The surface this nanobody covered on arsenate reductase from Carnobacteriaceae ran from the end of a helix, through a short loop and into a strand, with the target's N-terminus alongside. Every structure and binding effect described here was computed, with nothing measured at the bench.

Target sequence: MLVYYGHPTCTTCKRAEKWLDVNNIAYDWKNIKEETPSKELLTQLLENETVTKRRLFNTSGNLYKELGLKDKLDDLTTEEAVAYLINDGMLIRRPFVTNGKEVTVGFKEDQFSEIWG

Starting nanobody: QVQLQESGGGLVQAGGSLRLSCAASERIDSFLYMGWFRQGPGKEREFAAAIRRHDGTTYYADSVKGRFTISRDNDKNTVYLQMNSLKPDDTAVYYCAAIPPSYGGLVNDPSSYGYWGQGTQVTVSS

This is the structural model for those sequences.
Amino acid sequence: MLVYYGHPTCTTCKRAEKWLDVNNIAYDWKNIKEETPSKELLTQLLENETVTKRRLFNTSGNLYKELGLKDKLDDLTTEEAVAYLINDGMLIRRPFVTNGKEVTVGFKEDQFSEIWG
Amino acid sequence: QVQLQESGGGLVQAGGSLRLSCAASERIDSFLYMGWFRQGPGKEREFAAAIRRHDGTTYYADSVKGRFTISRDNDKNTVYLQMNSLKPDDTAVYYCAAIPPSYGGLVNDPSSYGYWGQGTQVTVSS
């Protein structure tokens, strides 16, 4: 089952959801403010370098800016970075989509077609 | 054990309407998707319609768009298929199906569905 972490007011999420719906792809929609991806998955993504810290964080978000993370991010350990992300799911770049093995963050149609198509 | 039970099938004249019901033994909001498939004489089972739990988004096969409407009633634990403007080609056994969280794939693919009803016959006469 594809698990989709998004937010009701996220414009990028609406584009991704439309793409999934047009392609008849089933997914379990979750509000990222209420549930985050597991600590274990986020840790594995960063340790395996599947996704960079900069890509995984919602760097354009108000919370990211308010916490001053731009100046800290490169110096965070994986454990510290994951602690931020699980403490507030709004720090995670949306949508976060996974089948448990593969992951995308954000929406690019060519990437979605390659990974989810 | 999850059980799905269809009802509302029968004989109807072309141009007529029928409403199928599917009652679930568990709450229908425990499934991510519920849908209807049909199998005509000598044909393979084909997708007709589905509805997503999260926001009620609906999916339809091209052959039924504009004529069939899927809906749900969580309080009655039931999913419906309203079939209007029926044609002889709509003659089939109609199956209710559900996608639990442990399944996945394409909404219009029968292999994505983990639970199935026994089917109800719909016959459309000219």

Numbering is sequential along each chain, rather than by an antibody scheme. At the start, CDR3 lay along the target's loop at N24, I25 and A26, CDR1 met target M1, A26, Y27 and D28, and CDR2 reached from target D21 in the helix to D28 and W29 in the strand. Each candidate was compared with the parent sequence, meaning the best design up to that point.

The I99L candidate's predicted binding fell far short of the parent sequence's. In CDR3, I99 had only grazed target M1 and A26, and with leucine there was no reliable model of the complex. Such light contacts don't explain so large a loss.

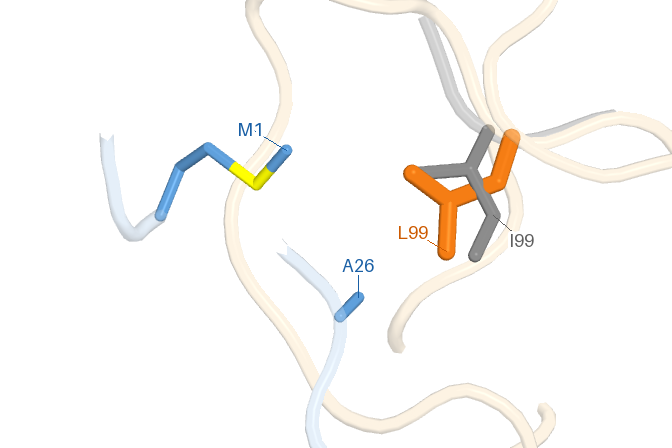
I99L near target M1 and A26, with the old side chain gray, the new one orange and target residues blue. In every panel, a dashed line is a polar contact in that particular model; some don't hold up in repeat predictions, and the text doesn't count them.

With Y103H, G105Y and V107L in CDR3, the nanobody was predicted to bind much less strongly, and it could not be placed confidently. Y103 had brushed target M1, while G105 and V107 had made backbone hydrogen bonds to target A26 and N24. A bulky ring in place of glycine may have disrupted that pairing, though no swap was isolated.

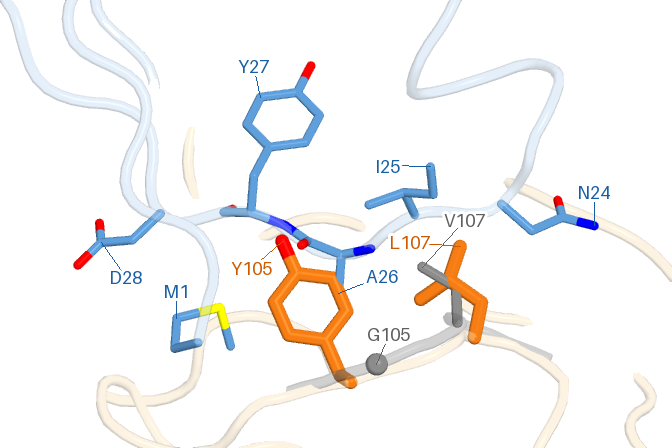
G105Y and V107L laid onto the parent's pose, with target M1 and N24 through D28.

Introducing L32S, Y33H and P101Y sharply lowered predicted affinity, leaving the pose uncertain. In CDR1, L32 had rested against target M1 and D28, while Y33 had covered target A26 and hydrogen-bonded to the Y27 backbone. Shorter side chains plausibly gave up those contacts, but enlarging CDR3's P101, beside target M1, could also have hurt.

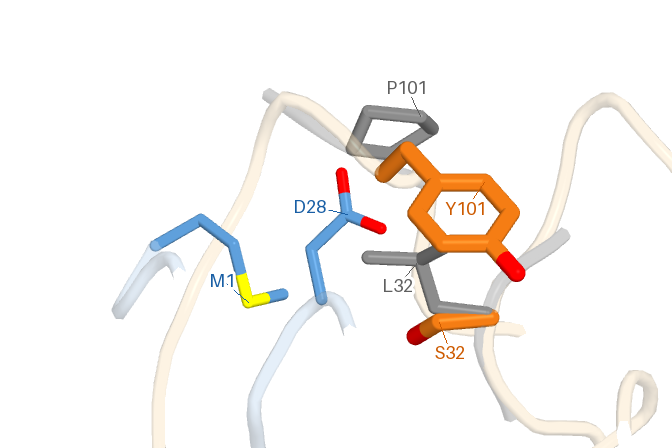
P101Y and L32S overlaid on the parent's pose, beside target M1 and D28.

Under Y59F and Y103R, predicted affinity went up. In CDR2, F59 still lay against target D21 but lacked tyrosine's hydrogen bond to it, suggesting that bond was dispensable. R103 skimmed target M1 as Y103 had. Added positive charge might suit this acidic patch, but the contacts didn't reveal which swap helped. Both entered the parent sequence.

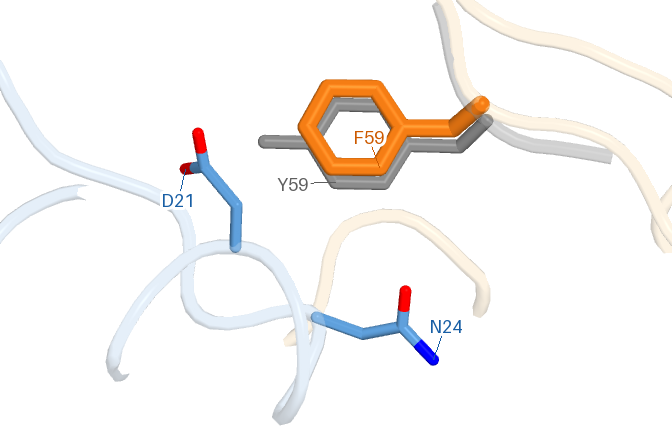
Y59F with target D21 and N24.

The candidate carrying Y33A, P101R and L106S badly underperformed the parent sequence in modelled binding. No dependable pose emerged. Alanine removed the ring and hydroxyl that had engaged target A26 and Y27, and serine replaced the CDR3 leucine against target I25. Either loss seemed a likelier cause than changing P101's faint contact with target M1.

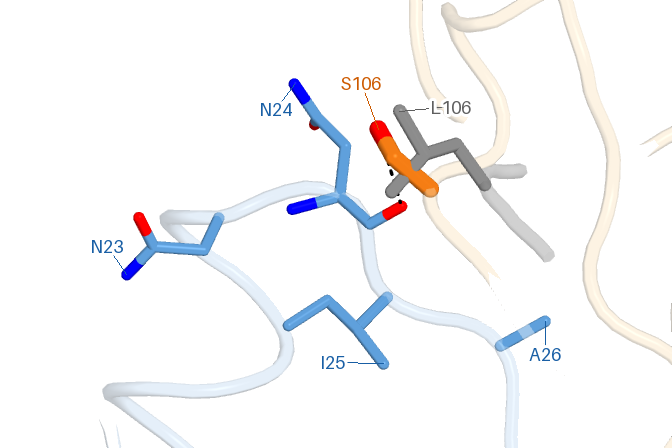
L106S with target N23, N24, I25 and A26.

The F59I, P101I and N108L candidate was computed to bind far more weakly than its parent, with no settled placement. F59 had leaned on target D21, CDR3's N108 on target N24, and P101 only marginally on target M1. Branched aliphatic groups may have fitted the two polar sites poorly.

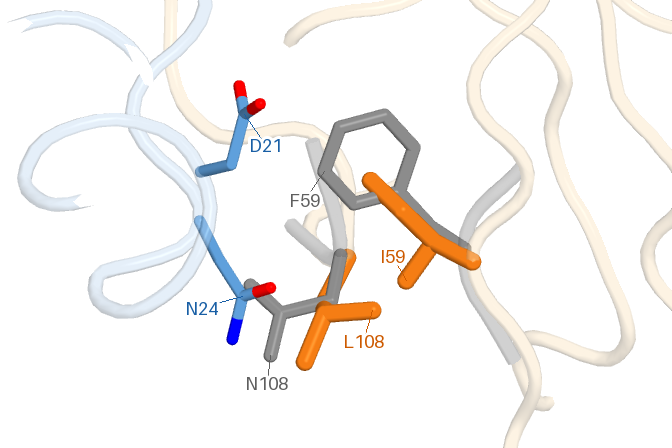
F59I and N108L with target D21 and N24.

Introducing R53E, F59L and R103T greatly reduced expected affinity. CDR2's R53 had formed a salt bridge with target D28, whereas E53 held no steady contact, and binder Y33 also lost its hydrogen bond to target Y27. L59 still met target D21, and T103 still brushed target M1. Putting an acid opposite an acid was the most plausible culprit.

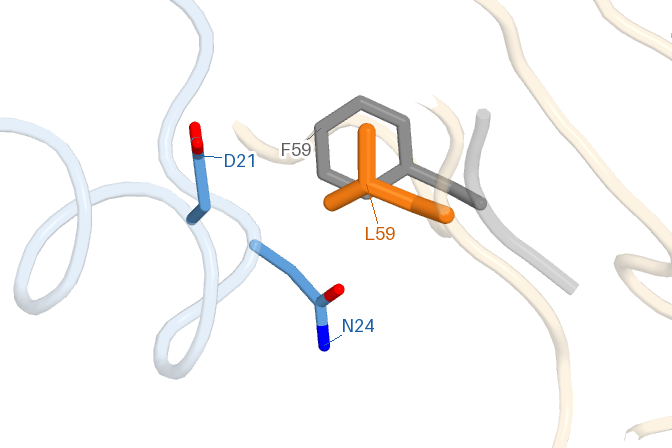
F59L with target D21 and N24.

Under L32N and F59Y, computed affinity dropped steeply, and the binding mode was unresolved. Tyrosine 59 had sat against target D21 in the starting design, so suspicion fell more on polar asparagine replacing the leucine against target M1 and D28. The reversion could still have contributed.

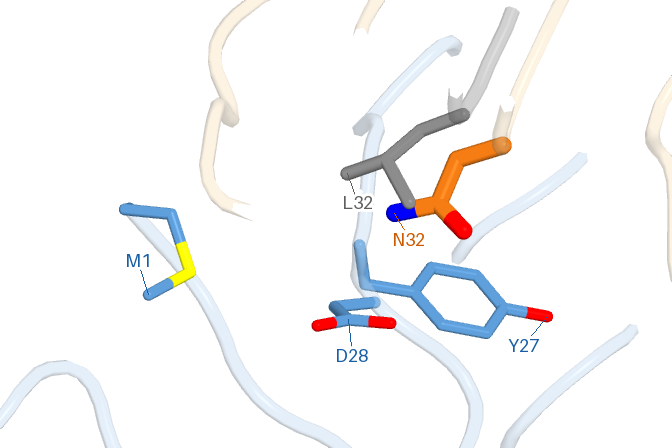
L32N with target M1, Y27 and D28.

The R52F and R103M candidate's predicted binding trailed the parent sequence's by a wide margin, without a trustworthy pose. CDR2's R52 had made a salt bridge to target D21 and a hydrogen bond to target Y27, neither of which a phenyl ring can supply. R103M removed another positive charge, near target M1.

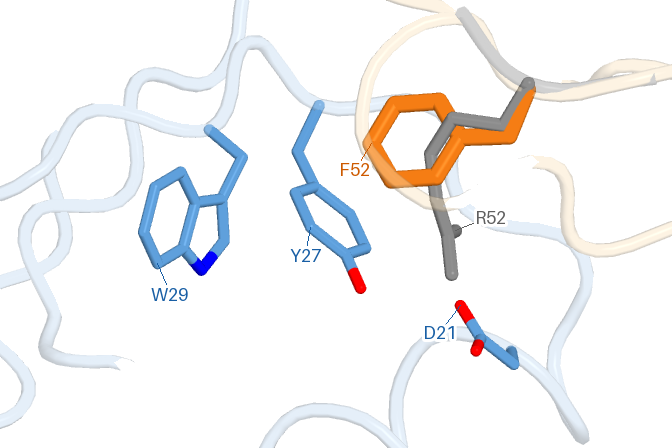
R52F laid onto the parent's pose, with target D21, Y27 and W29.

With R52K and I99T, the nanobody was expected to bind much less tightly, and no convincing complex resulted. Lysine kept the charge facing target D21 but changed the group available to target Y27. Threonine put a smaller, polar side chain near nonpolar target M1 and A26. This candidate alone couldn't separate the effects.

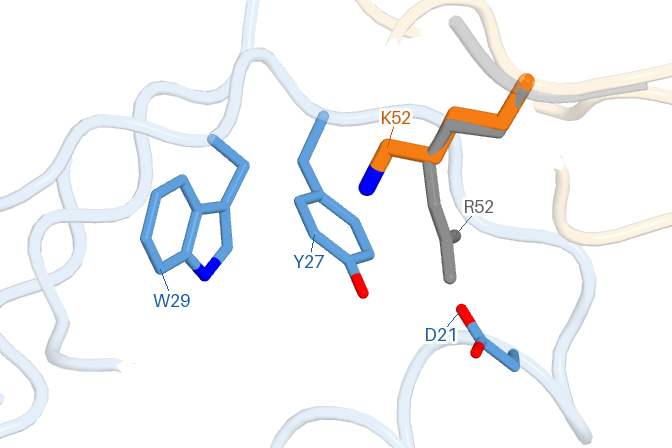
R52K overlaid on the parent's pose, with target D21, Y27 and W29.

Introducing D29S, L32P and I99L raised predicted affinity. Binder position 29, in CDR1, made no steady contact before or after, and P32 kept leucine's contacts with target M1 and D28. L99 now packed properly against target M1, and binder R103 gained a backbone hydrogen bond to it. Since I99L alone had fared badly, its effect apparently depended on the surrounding sequence. All three swaps were carried forward.

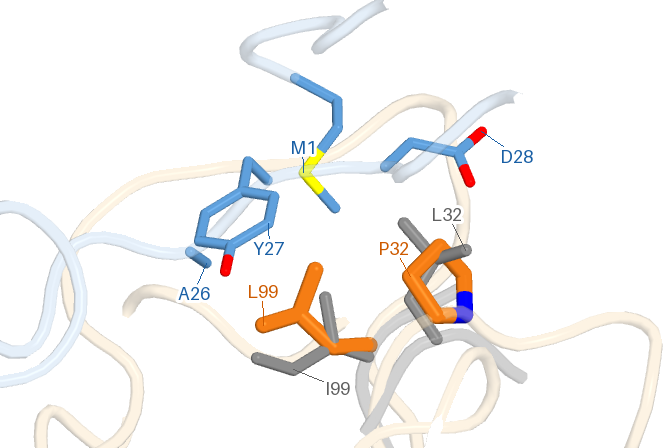
L32P and I99L with target M1, A26, Y27 and D28.

Under P32L and L99F, modelled affinity went down a long way. L32 touched target D28 but no longer M1, F99 lay against target A26 instead of M1, and binder R103 lost its backbone bond. Together these changes pointed to a lost grip on the target's N-terminus.

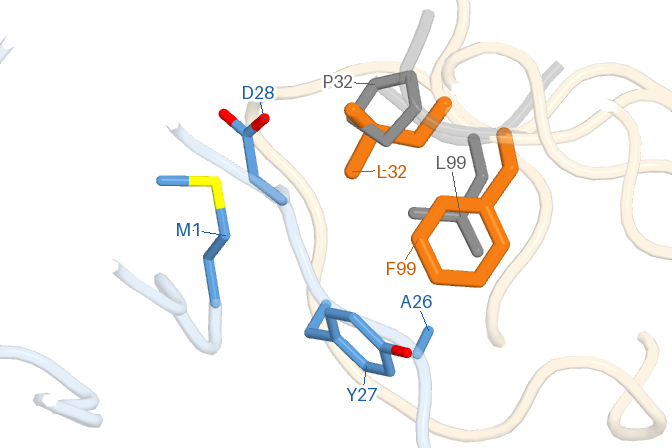
P32L and L99F with target M1, A26, Y27 and D28.

The R52K candidate outperformed the parent sequence in predicted binding. Lysine kept the salt bridge to target D21 and the hydrogen bond to target Y27, and added packing against that tyrosine. Binder H54 gained a hydrogen bond to target W29. Those gains apparently outweighed binder D55 coming close to the like charges of target E17 and D21. The swap was kept, and it suggested that the earlier loss with R52K came from I99T or the different background.

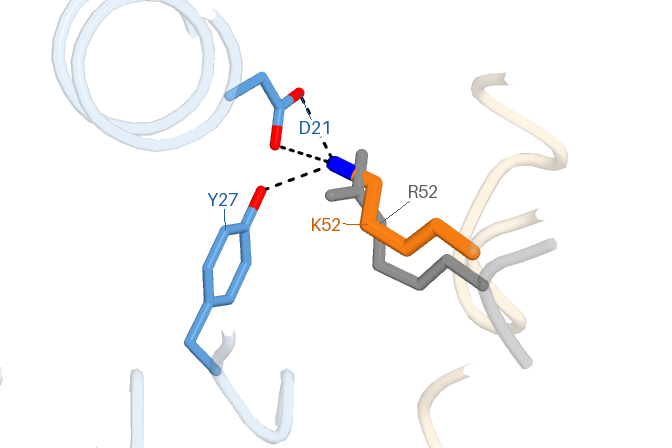
R52K with target D21 and Y27.

The K52N and P101M candidate was predicted to bind less strongly than its parent. Short, neutral N52 lost hold of target D21 and Y27. That probably cost more than was recovered by M101 settling against target M1 and D28, or by binder D55 no longer crowding target D21.

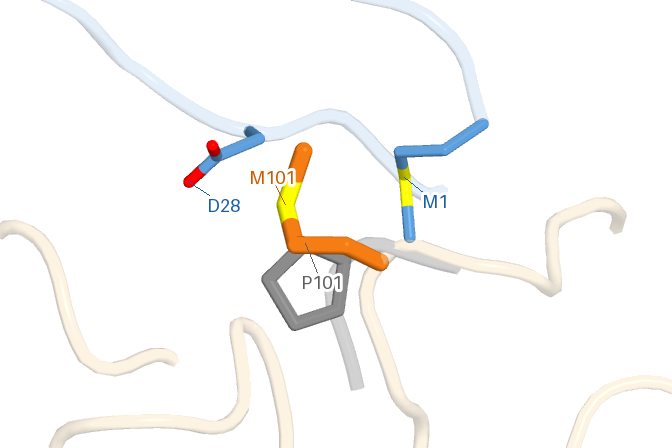
P101M with target M1 and D28.

Introducing P101Y and R103Y lowered computed affinity. Y101 rested on target D28, which proline had only grazed, and Y103 retained the backbone bond to target M1. The contacts left the decline unexplained, although losing proline's rigidity or arginine's charge could have mattered.

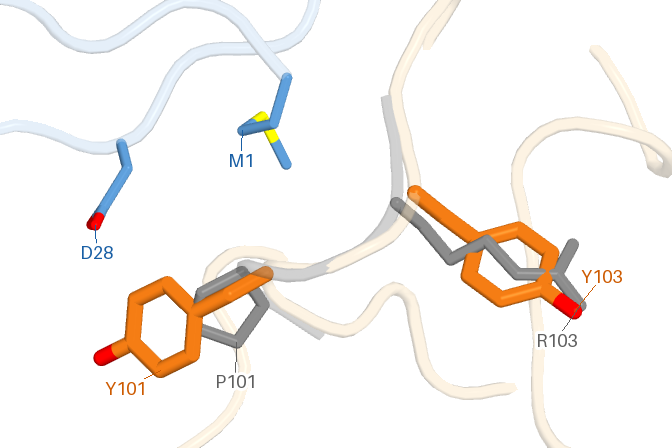
P101Y and R103Y with target M1 and D28.

The best design overall carried D29S, L32P, R52K, Y59F, I99L and Y103R. It was predicted to bind far better than the starting nanobody, with a confidently modelled interface.

Final sequence: QVQLQESGGGLVQAGGSLRLSCAASERISSFPYMGWFRQGPGKEREFAAAIKRHDGTTFYADSVKGRFTISRDNDKNTVYLQMNSLKPDDTAVYYCAALPPSRGGLVNDPSSYGYWGQGTQVTVSS

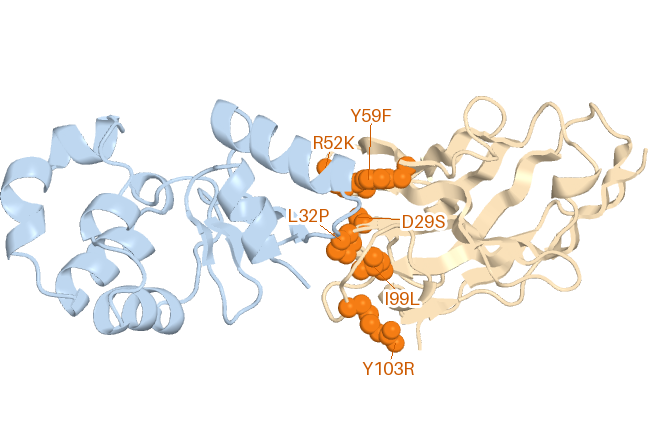
The final complex, with the target pale blue, the binder pale orange and side chains that differ from the start as orange spheres.

Against this target, the predictions favored positive CDR2 side chains opposite the aspartates: lysine at 52 for target D21 and arginine at 53 for target D28. Rings flanked them, with H54 on target W29 and F59 on target D21. Along the target's loop, the favored designs kept binder Y33, a hydrophobic L106, N108 and the backbone pairing of G105 and V107, although none of these was tested alone. Target M1 was best held by binder P32 and L99 together, helped by the backbone at 103.

The predictions argued against removing the positive charge at binder 52 or reversing it at 53, small polar residues at 32, trimming 33 or 106, and bulk at 99 or 105. Every candidate that replaced P101 also lost ground. Those warnings came from combined swaps, so they apply most firmly to the combinations tried.